Designing a minibinder against LptA

The target is the lipopolysaccharide export system protein LptA from Methylococcaceae.

Target sequence: MSAENMTCARTRTLGTLALACLWPGLTFGLSSDAKQPIYIEADTATYDEATGQTVYVGHVRSTQGSLIVDSDKMIVYQKEGKTEKVVAWANPVRLKQTPDGGKEDIHGTGQRAEYFPETGILILYDKAVVWQGGDSTESDRIEYDSHKNFVKAGDPQSNKSRVRVKLAPKAEAGKPK

Starting binder sequence: MKRRFTLTIEFDEPGSRDWHEIVQLAIPVARERAAADPGPEPPVFRMTLSEARRIVAEWLRRR

Predicted structure:
């Protein structure tokens, strides 16, 4: 166990004078999941040439490796044959990912999710909750950067944004919901 | 101006893992058909995933 786990921080936090701390179990499989194909299932898929976008509606499930996202509606934005962004909506959108090393699954919910495949950034919006085991984070915005293994919570554009974090002792603790 | 159209694909196949690829390949097929359609209204194409597979396969053989 390196001493860095207790004191580590990254430059993406407001405290660029202080480093953001990554949860050790929030590794989204930097080398495995992000390199896998994205599969999307739905009831229908509609492409509109006017927008250049494809809209998936009804029982939408997307997978990329171990990352699973369930929603009601999803829009895939493409440029030159590459997926630039995927946006999903539901009440709630639900995600799950199985980290490497036999750790507990990571779960998340929100009203909207954005995923940027090239950067590996996933963002949950509006009543966002992410949890793993007994640990949880709640915010109006939660961002994951799978390349840098960090989580950033809070909306810097809101002076009323609050972040609530629960860190369980080694025994199980109740989740924030 | 760019010819407008919509393409809707209904998922009639259980367990298909390649459906996103089929949707993506059906788009240029629909674009080609829309360009050949002289009508005043934008064409609206609707098919099942099974039909899209067949149409995409035929289109690929033709090229």
């Amino acid at each position: 166990m390196s001493a860095e786990n207790m004191t580590c921080a990254r430059t993406r936090t407001l405290g660029t004078l202080a480093l953001a701390c990554l949860w050790p179990g929030l590794t989204f499989g930097l080398s495995s999941d992000a390199k896998q194909p994205i599969y999307i299932e739905a009831d229908t898929a509609t492409y509109d040439e006017a927008t250049g976008q494809t809209v998936y509606v009804g029982h939408v499930r997307s997978t990329q490796g171990s990352l699973i996202v369930d929603s009601d509606k999803m829009i895939v934005y493409q440029k030159e044959g590459k997926t630039e962004k995927v946006v999903a909506w539901a009440n709630p959108v639900r995600l799950k990912q199985t980290p490497d090393g036999g750790k507990e699954d990571i779960h998340g919910t929100g009203q909207r999710a954005e995923y940027f495949p090239e950067t590996g950034i996933l963002i949950l919006y509006d009543k966002a909750v992410v949890w793993q085991g007994g640990d949880s984070t709640e915010s109006d915005r939660i961002e994951y950067d799978s390349h840098k293994n960090f989580v950033k919570a809070g909306d810097p554009q809101s002076n009323k944004s609050r972040v609530r974090v629960k860190l369980a002792p080694k025994a199980e603790a109740g989740k924030p919901k | 101006m760019k010819r407008r159209f919509t393409l809707t694909i209904e998922f009639d196949e259980p367990g298909s893992r390649d459906w996103h690829e089929i949707v993506q390949l059906a788009i240029p097929v629909a674009r080609e058909r829309a360009a050949a359609d002289p009508g005043p209204e934008p064409p609206v194409f609707r098919m099942t995933l099974s039909e899209a597979r067949r149409i995409v396969a035929e289109w690929l053989r033709r090229r």

Every structure and binding outcome here is predicted by computation rather than measured.

Problem: How do the mutations K2H and L7I affect the starting design?

Solution: Predicted binding is about unchanged, so neither is kept. On the binder's strand, Ile7 retains leucine's backbone hydrogen bond with target Tyr47 and adds packing against that residue, to no evident benefit. Binder loop position 2 only grazes target Glu49, whether it holds lysine or histidine.

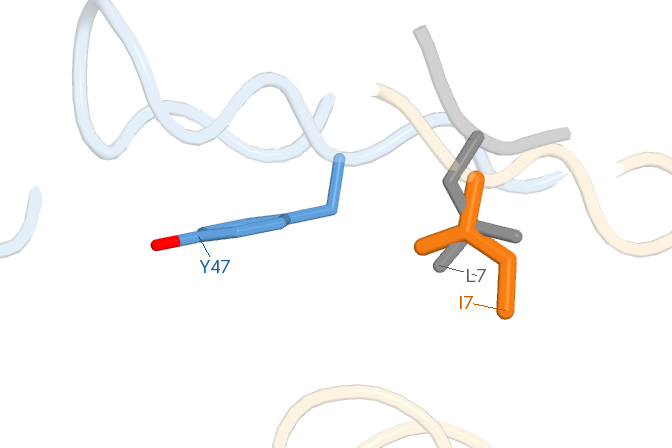
L7I beside target Tyr47, with the old side chain gray, the new one orange and target residues blue. Only one of the repeated predictions is pictured each time, with dashes for its possible hydrogen bonds; the text follows the consensus of the predictions, so the two can differ.

Problem: What happens when F11S puts a small polar side chain in the binder's loop?

Solution: This mutant is expected to bind about as well as the start and is set aside. Binder Phe11 lies across target Glu41 through Ala45 and Tyr56. Serine keeps only the packing and backbone hydrogen bond with target Asp43, while binder Trp19 gains contact with target Ala42. The ring apparently contributes less than its reach suggests.

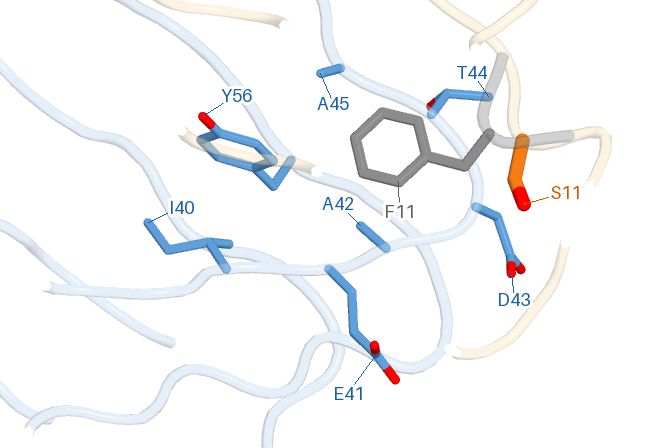
F11S with target Ile40 through Ala45 and Tyr56.

Problem: What comes of pairing E10K in the strand with R31M in the helix?

Solution: The pair is predicted to diminish binding and is dropped. Binder Arg31 hydrogen-bonds to target Tyr47 and forms a salt bridge with target Glu49, whereas uncharged methionine finds no lasting partner. Binder Thr6 and Phe11 also lose some packing. Position 10 merely brushes target Asp43 and Thr44 either way, so R31M is the likelier cause, though it is not isolated.

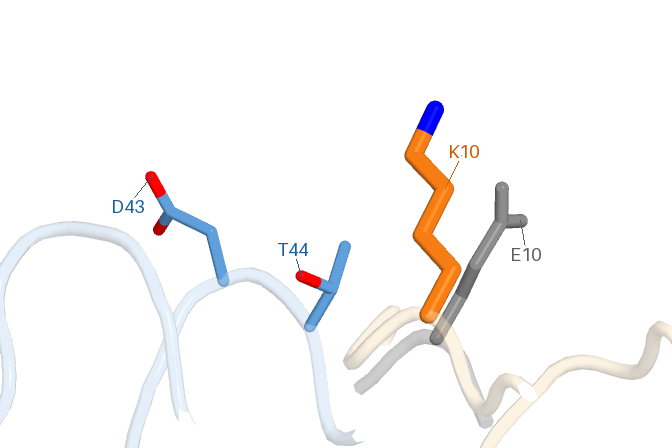
E10K near target Asp43 and Thr44.

Problem: How does a mutant with the loop mutations K2S and F11N fare?

Solution: Together they are predicted to boost binding, making this the best design so far. Binder Asn11 gives up most of the ring's packing, keeps its hold on target Asp43 and adds a hydrogen bond to the backbone of target Ala42. The backbone of binder Gly15 now bonds to target Glu41, and binder Trp19 meets target Thr44. Binder Ser2 stays peripheral. A compact amide plausibly suits the target's backbone here, although the mutations share the result.

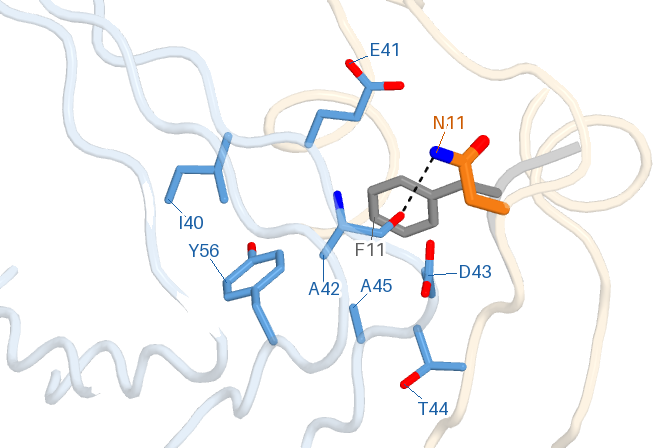
F11N with target Ile40 through Ala45 and Tyr56.

Problem: With those mutations carried forward, what does S2M do?

Solution: It leaves predicted binding much the same, and serine stays. Despite its length, methionine only skims target Glu49, as serine does, suggesting that this binder position has little say in the interface.

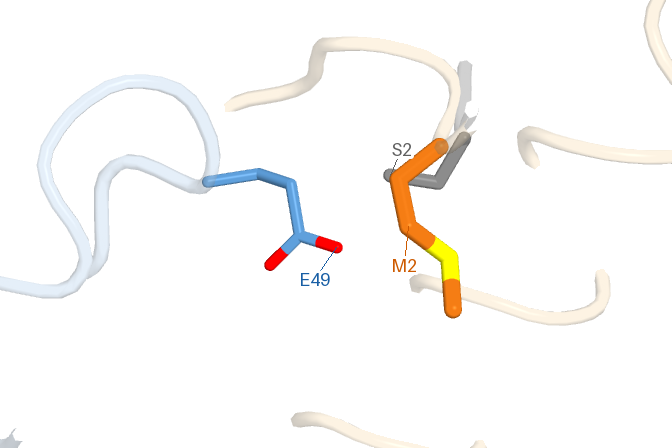
S2M near target Glu49.

Problem: What is the effect of I27F in the binder's helix?

Solution: The mutation is predicted to diminish binding sharply, so isoleucine remains. Both side chains rest against target Tyr47, and binder Asn11 even gains a hydrogen bond to target Glu41, so the contacts do not explain the loss. Perhaps a rigid ring fits poorly where the helix meets the target.

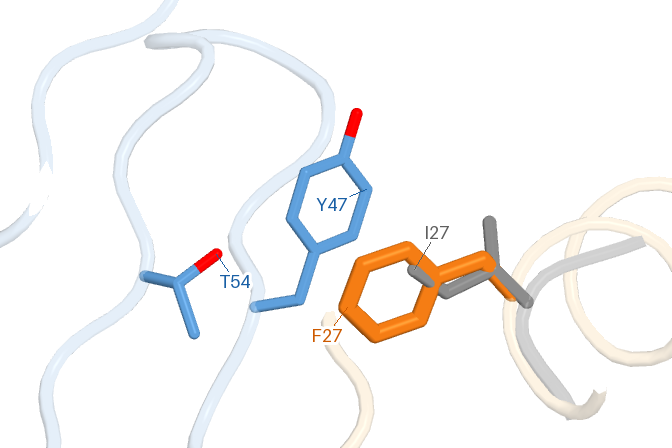
I27F near target Tyr47 and Thr54, with the old binder laid onto the new pose.

Problem: What follows when R17I and R31H replace two binder arginines?

Solution: Binding is predicted to diminish, and both arginines stay. Binder Arg17 leans on target Tyr39 from the loop, but isoleucine makes no stable contact. In the helix, His31 still touches target Glu49 but lacks the salt bridge, as expected of a shorter, mostly neutral side chain. Either loss could matter.

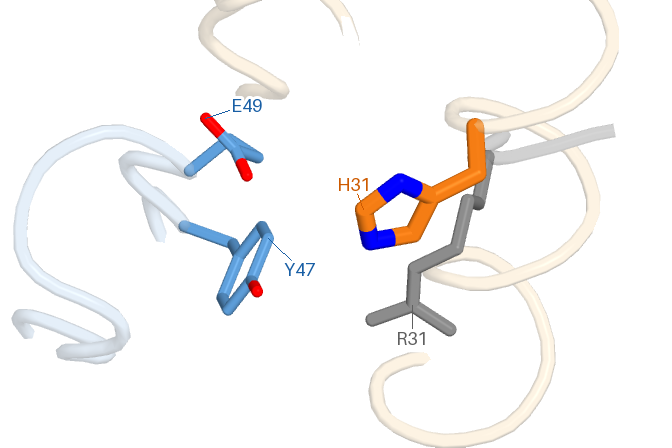
R31H with target Tyr47 and Glu49.

Problem: How does the design respond to G15N and W19R?

Solution: They are predicted to diminish binding greatly and are discarded. Binder Trp19, early in the helix, bonds to the backbone of target Ile40 and covers target Glu41, Thr44, Ala45 and Tyr56. Arginine retains only the Glu41 contact. In the binder's loop, position 15 loses its bond to target Glu41, and Asn11 its bond to target Ala42. A charge may suit this partly nonpolar patch badly, and the loop may need glycine's flexibility.

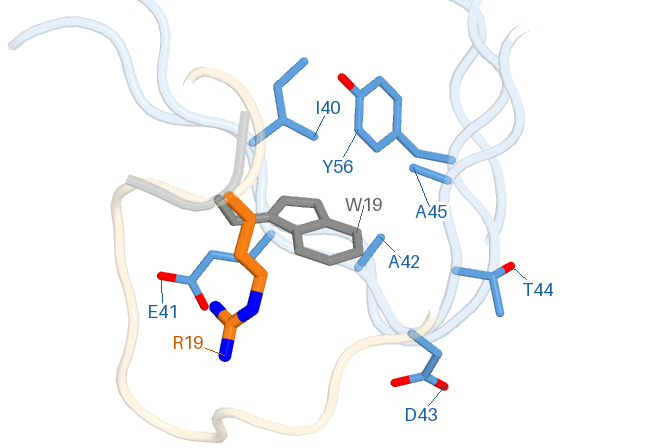
W19R with target Ile40 through Ala45 and Tyr56.

Problem: How does it respond to F5D and W19L?

Solution: This combination is predicted to boost binding and becomes the best design so far. Binder Leu19 nestles against target Ala42, Ala45 and Tyr56, and the backbones of binder Leu19 and Arg17 both bond with that of target Ile40. The smaller hydrophobic residue may let the chains approach more closely. Binder Asp5 keeps the backbone bond with target Glu49 but loses phenylalanine's packing on target Tyr47 and Glu49. Binder Arg31 gains packing on that glutamate, while binder Val23 leaves target Ala45. This mutant alone cannot divide the credit.

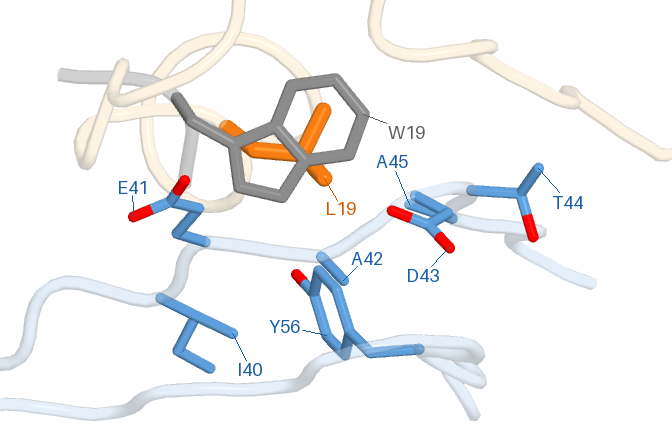
W19L with target Ile40 through Ala45 and Tyr56.

Problem: Building on that design, what does R3K change?

Solution: Predicted binding holds about level, and the mutation is not adopted. This binder loop residue shifts its contact from target Glu49 to Ala50, and binder Arg31 loses its packing on the glutamate. With the positive charge preserved, the two arrangements seem equivalent.

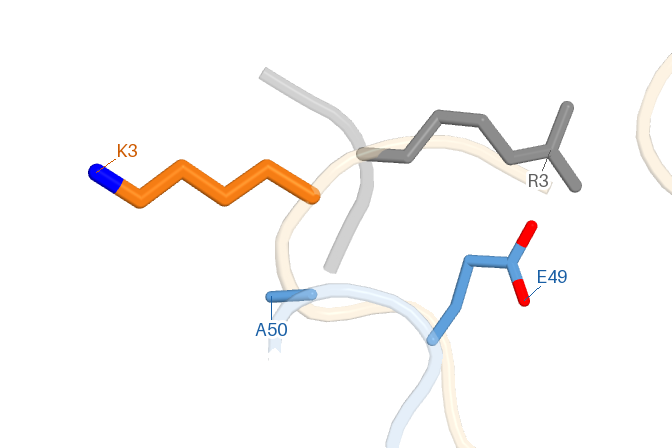
R3K with target Glu49 and Ala50.

Problem: What happens when S16E adds a negative charge to the binder's loop?

Solution: No real shift in binding is predicted, so serine is retained. Either residue makes only glancing contact with target Glu41, probably too little for the like charges to matter.

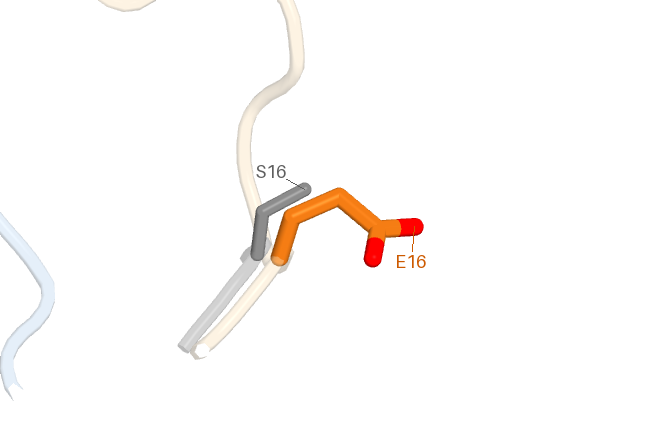
S16E, with no target residue close enough to be drawn.

Problem: What do L7V and N11R do together?

Solution: They are predicted to diminish binding and are left behind. Binder Val7 keeps the backbone bond with target Tyr47, while Arg11 preserves asparagine's contacts and adds a salt bridge to target Asp43. However, binder Gly15 and Leu19 lose their backbone bonds to target Glu41 and Ile40, respectively, and binder Arg31 loses packing on target Glu49. A new salt bridge may not repay a disturbance of its surroundings.

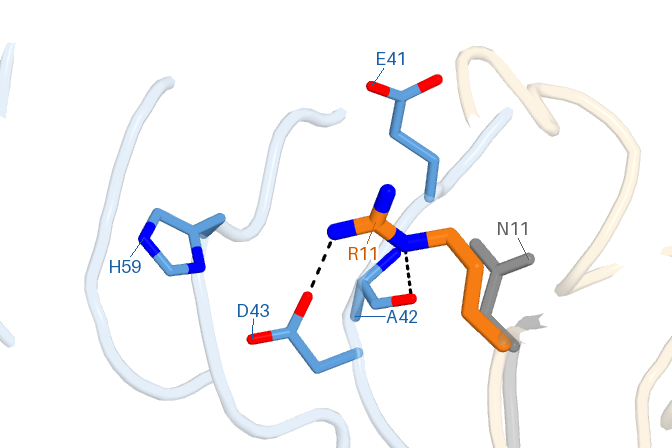
N11R with target Glu41, Ala42, Asp43 and His59.

Problem: Where does a mutant carrying N11S and L19F stand?

Solution: Its predicted binding roughly matches the best design so far, which stays in place. Binder Ser11 holds target Asp43 but lacks the hydrogen bond to target Ala42. Binder Phe19 extends leucine's footprint to target Glu41 and Thr44, while the backbone bonds to target Ile40 disappear. Broader packing may offset the lost bonds.

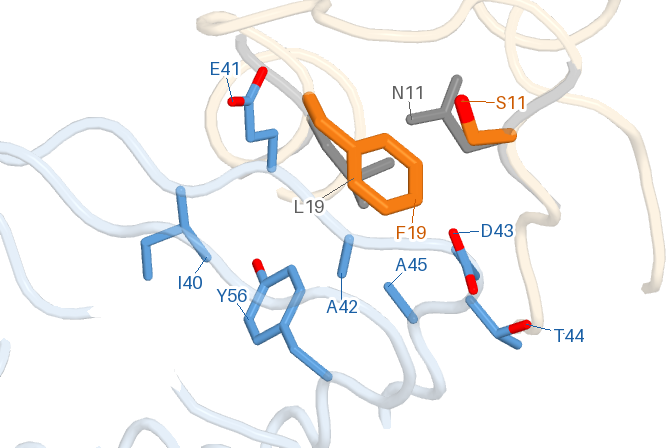
L19F and N11S with target Ile40 through Ala45 and Tyr56.

Problem: What does L19F do alone?

Solution: Again binding is predicted to be about the same, and leucine stays. The ring spreads over target Ile40, Glu41, Ala42, Thr44, Ala45 and Tyr56, and binder Val23 regains target Ala45, but binder positions 17 and 19 lose their backbone bonds with target Ile40. Comparison with the previous mutant suggests that serine can stand in for binder Asn11, at least alongside Phe19.

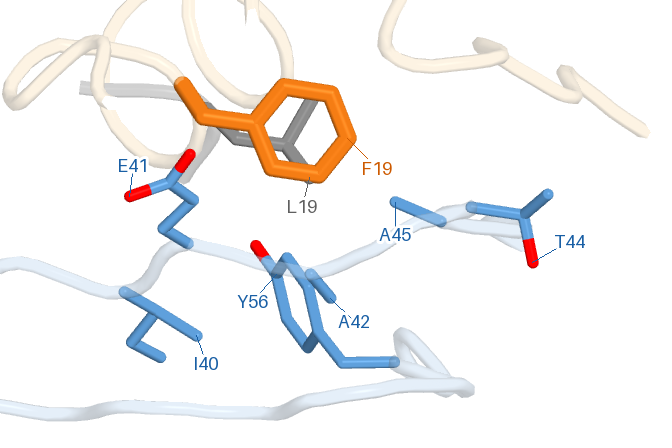
L19F with target Ile40, Glu41, Ala42, Thr44, Ala45 and Tyr56.

Problem: What is the result of N11Y?

Solution: Tyrosine is predicted to diminish binding substantially and is rejected. It lies against target Ala42 and Asp43 and keeps the backbone bond with the latter, but loses asparagine's hydrogen bond to Ala42. Binder Gly15, Arg17 and Leu19 all lose their backbone bonds to the target too, suggesting that the bulky ring displaces the neighbouring segment.

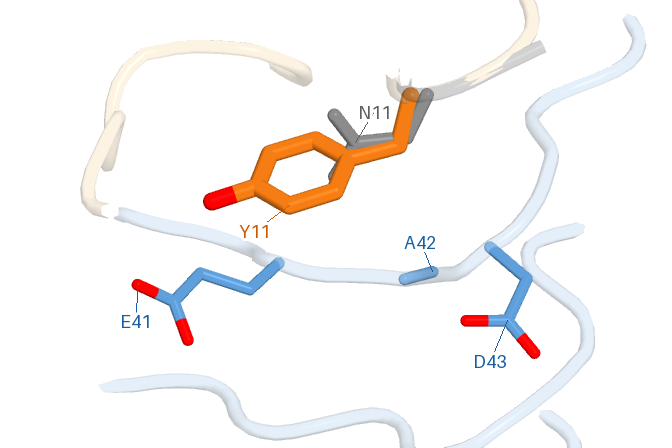
N11Y with target Glu41, Ala42 and Asp43.

Problem: How do T6Y and G15H affect the design?

Solution: Diminished binding is predicted, so neither is carried forward. On the binder's strand, Tyr6 contacts target Asp48 just as threonine does. In the loop, His15 hardly reaches target Glu41 and lacks glycine's backbone bond to it. This echoes G15N, although neither glycine mutation is tested alone.

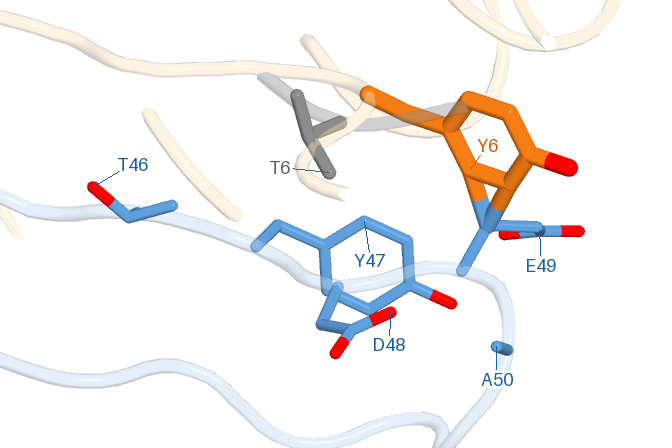
T6Y with target Thr46 through Ala50.

Problem: What comes of combining R17E with I27Y?

Solution: The combination is predicted to diminish binding and is not kept. Binder Glu17 still touches target Tyr39, but it and binder Leu19 lack the backbone bonds with target Ile40. Binder Tyr27 reaches target Glu49 as well as Tyr47, binder Gln24 gains contacts with target Tyr47 and Thr54, and binder Arg31 loses its packing on the glutamate. The cause could be a negative charge near target Glu41, a ring at binder position 27, or both.

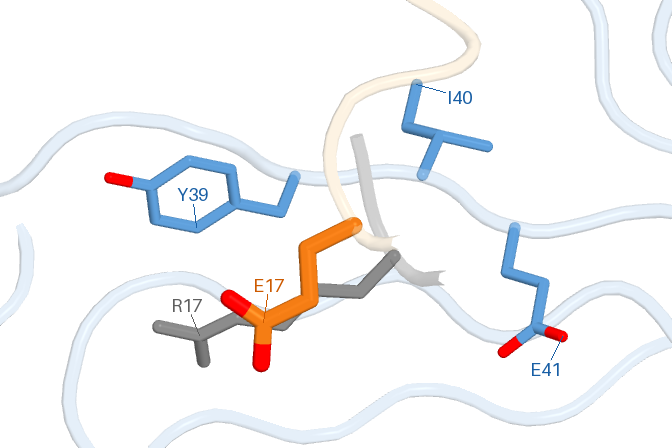
R17E with target Tyr39, Ile40 and Glu41.

Problem: What happens when D5F returns binder position 5 to its starting residue?

Solution: The mutation is predicted to boost binding and is kept. Phenylalanine preserves the backbone bond with target Glu49 and again packs against target Tyr47 and Glu49, though binder Arg31 loses its packing there. An aromatic ring probably suits a tyrosine and a glutamate better than another negative charge does. It follows that the earlier gain from F5D with W19L comes from the leucine.

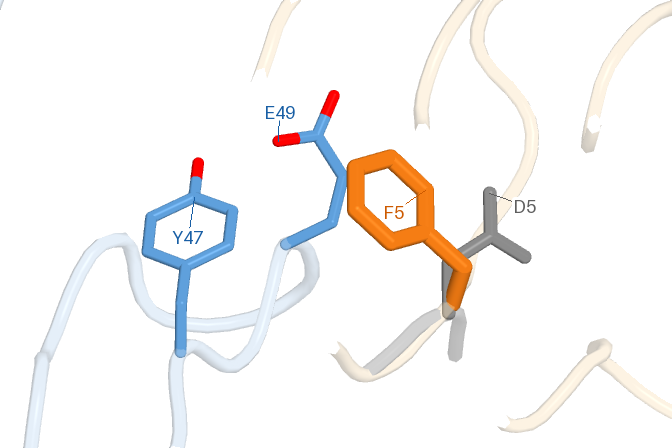
D5F with target Tyr47 and Glu49.

Problem: How does that design fare with L7Y and D18N?

Solution: Predicted binding barely moves, and both mutations are set aside. Binder Tyr7 adds packing to its backbone bond with target Tyr47, and binder Arg31 regains packing on target Glu49. Binder Asn18 loses aspartate's faint contact with target Ile40, and its neighbours Arg17 and Leu19 lose their backbone bonds to that residue. The gains and losses may cancel.

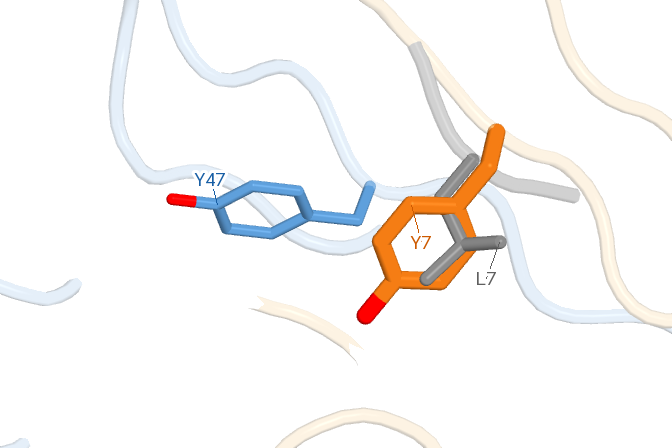
L7Y beside target Tyr47.

The best design overall differs from the start by K2S, F11N and W19L, which together are predicted to boost binding greatly.

Final binder sequence: MSRRFTLTIENDEPGSRDLHEIVQLAIPVARERAAADPGPEPPVFRMTLSEARRIVAEWLRRR

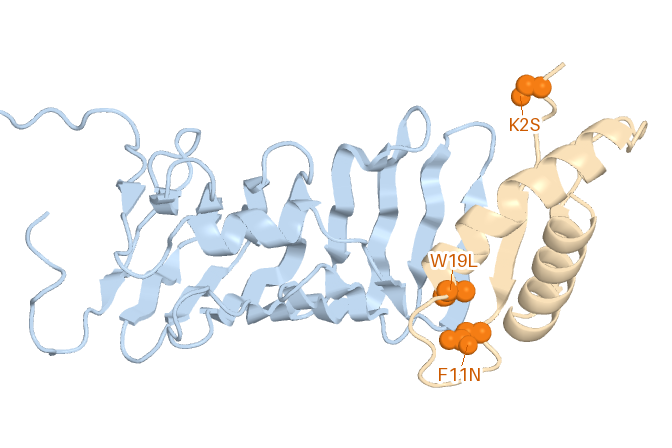
The whole final complex, with the target pale blue, the binder pale orange and the side chains that differ from the start as orange spheres.

The predictions favor a binder that follows the target's backbone from Ile40 to Glu49. Binder Phe5, Leu7, Ile9 and Asn11 pair their backbones with target Glu49, Tyr47, Ala45 and Asp43, and binder Gly15, Arg17 and Leu19 continue the hydrogen bonding to target Glu41 and Ile40. Binder Thr8, His20 and Gln24 bond to target Thr46, Tyr56 and Gln78, respectively, but no mutant tests them.

Among the binder's side chains, the predictions favor phenylalanine over aspartate at 5, a small polar residue such as asparagine at 11, hydrophobic leucine or phenylalanine at 19, and isoleucine at 27. Paired mutations suggest, less firmly, keeping glycine at 15, arginine at 17, and arginine at 31 for its salt bridge with target Glu49. Binder positions 2, 3 and 16 look tolerant, and extra packing at 7 brings no evident gain. The changes to avoid are tyrosine at 11, aromatic rings at 27, and probably arginine at 11 or 19.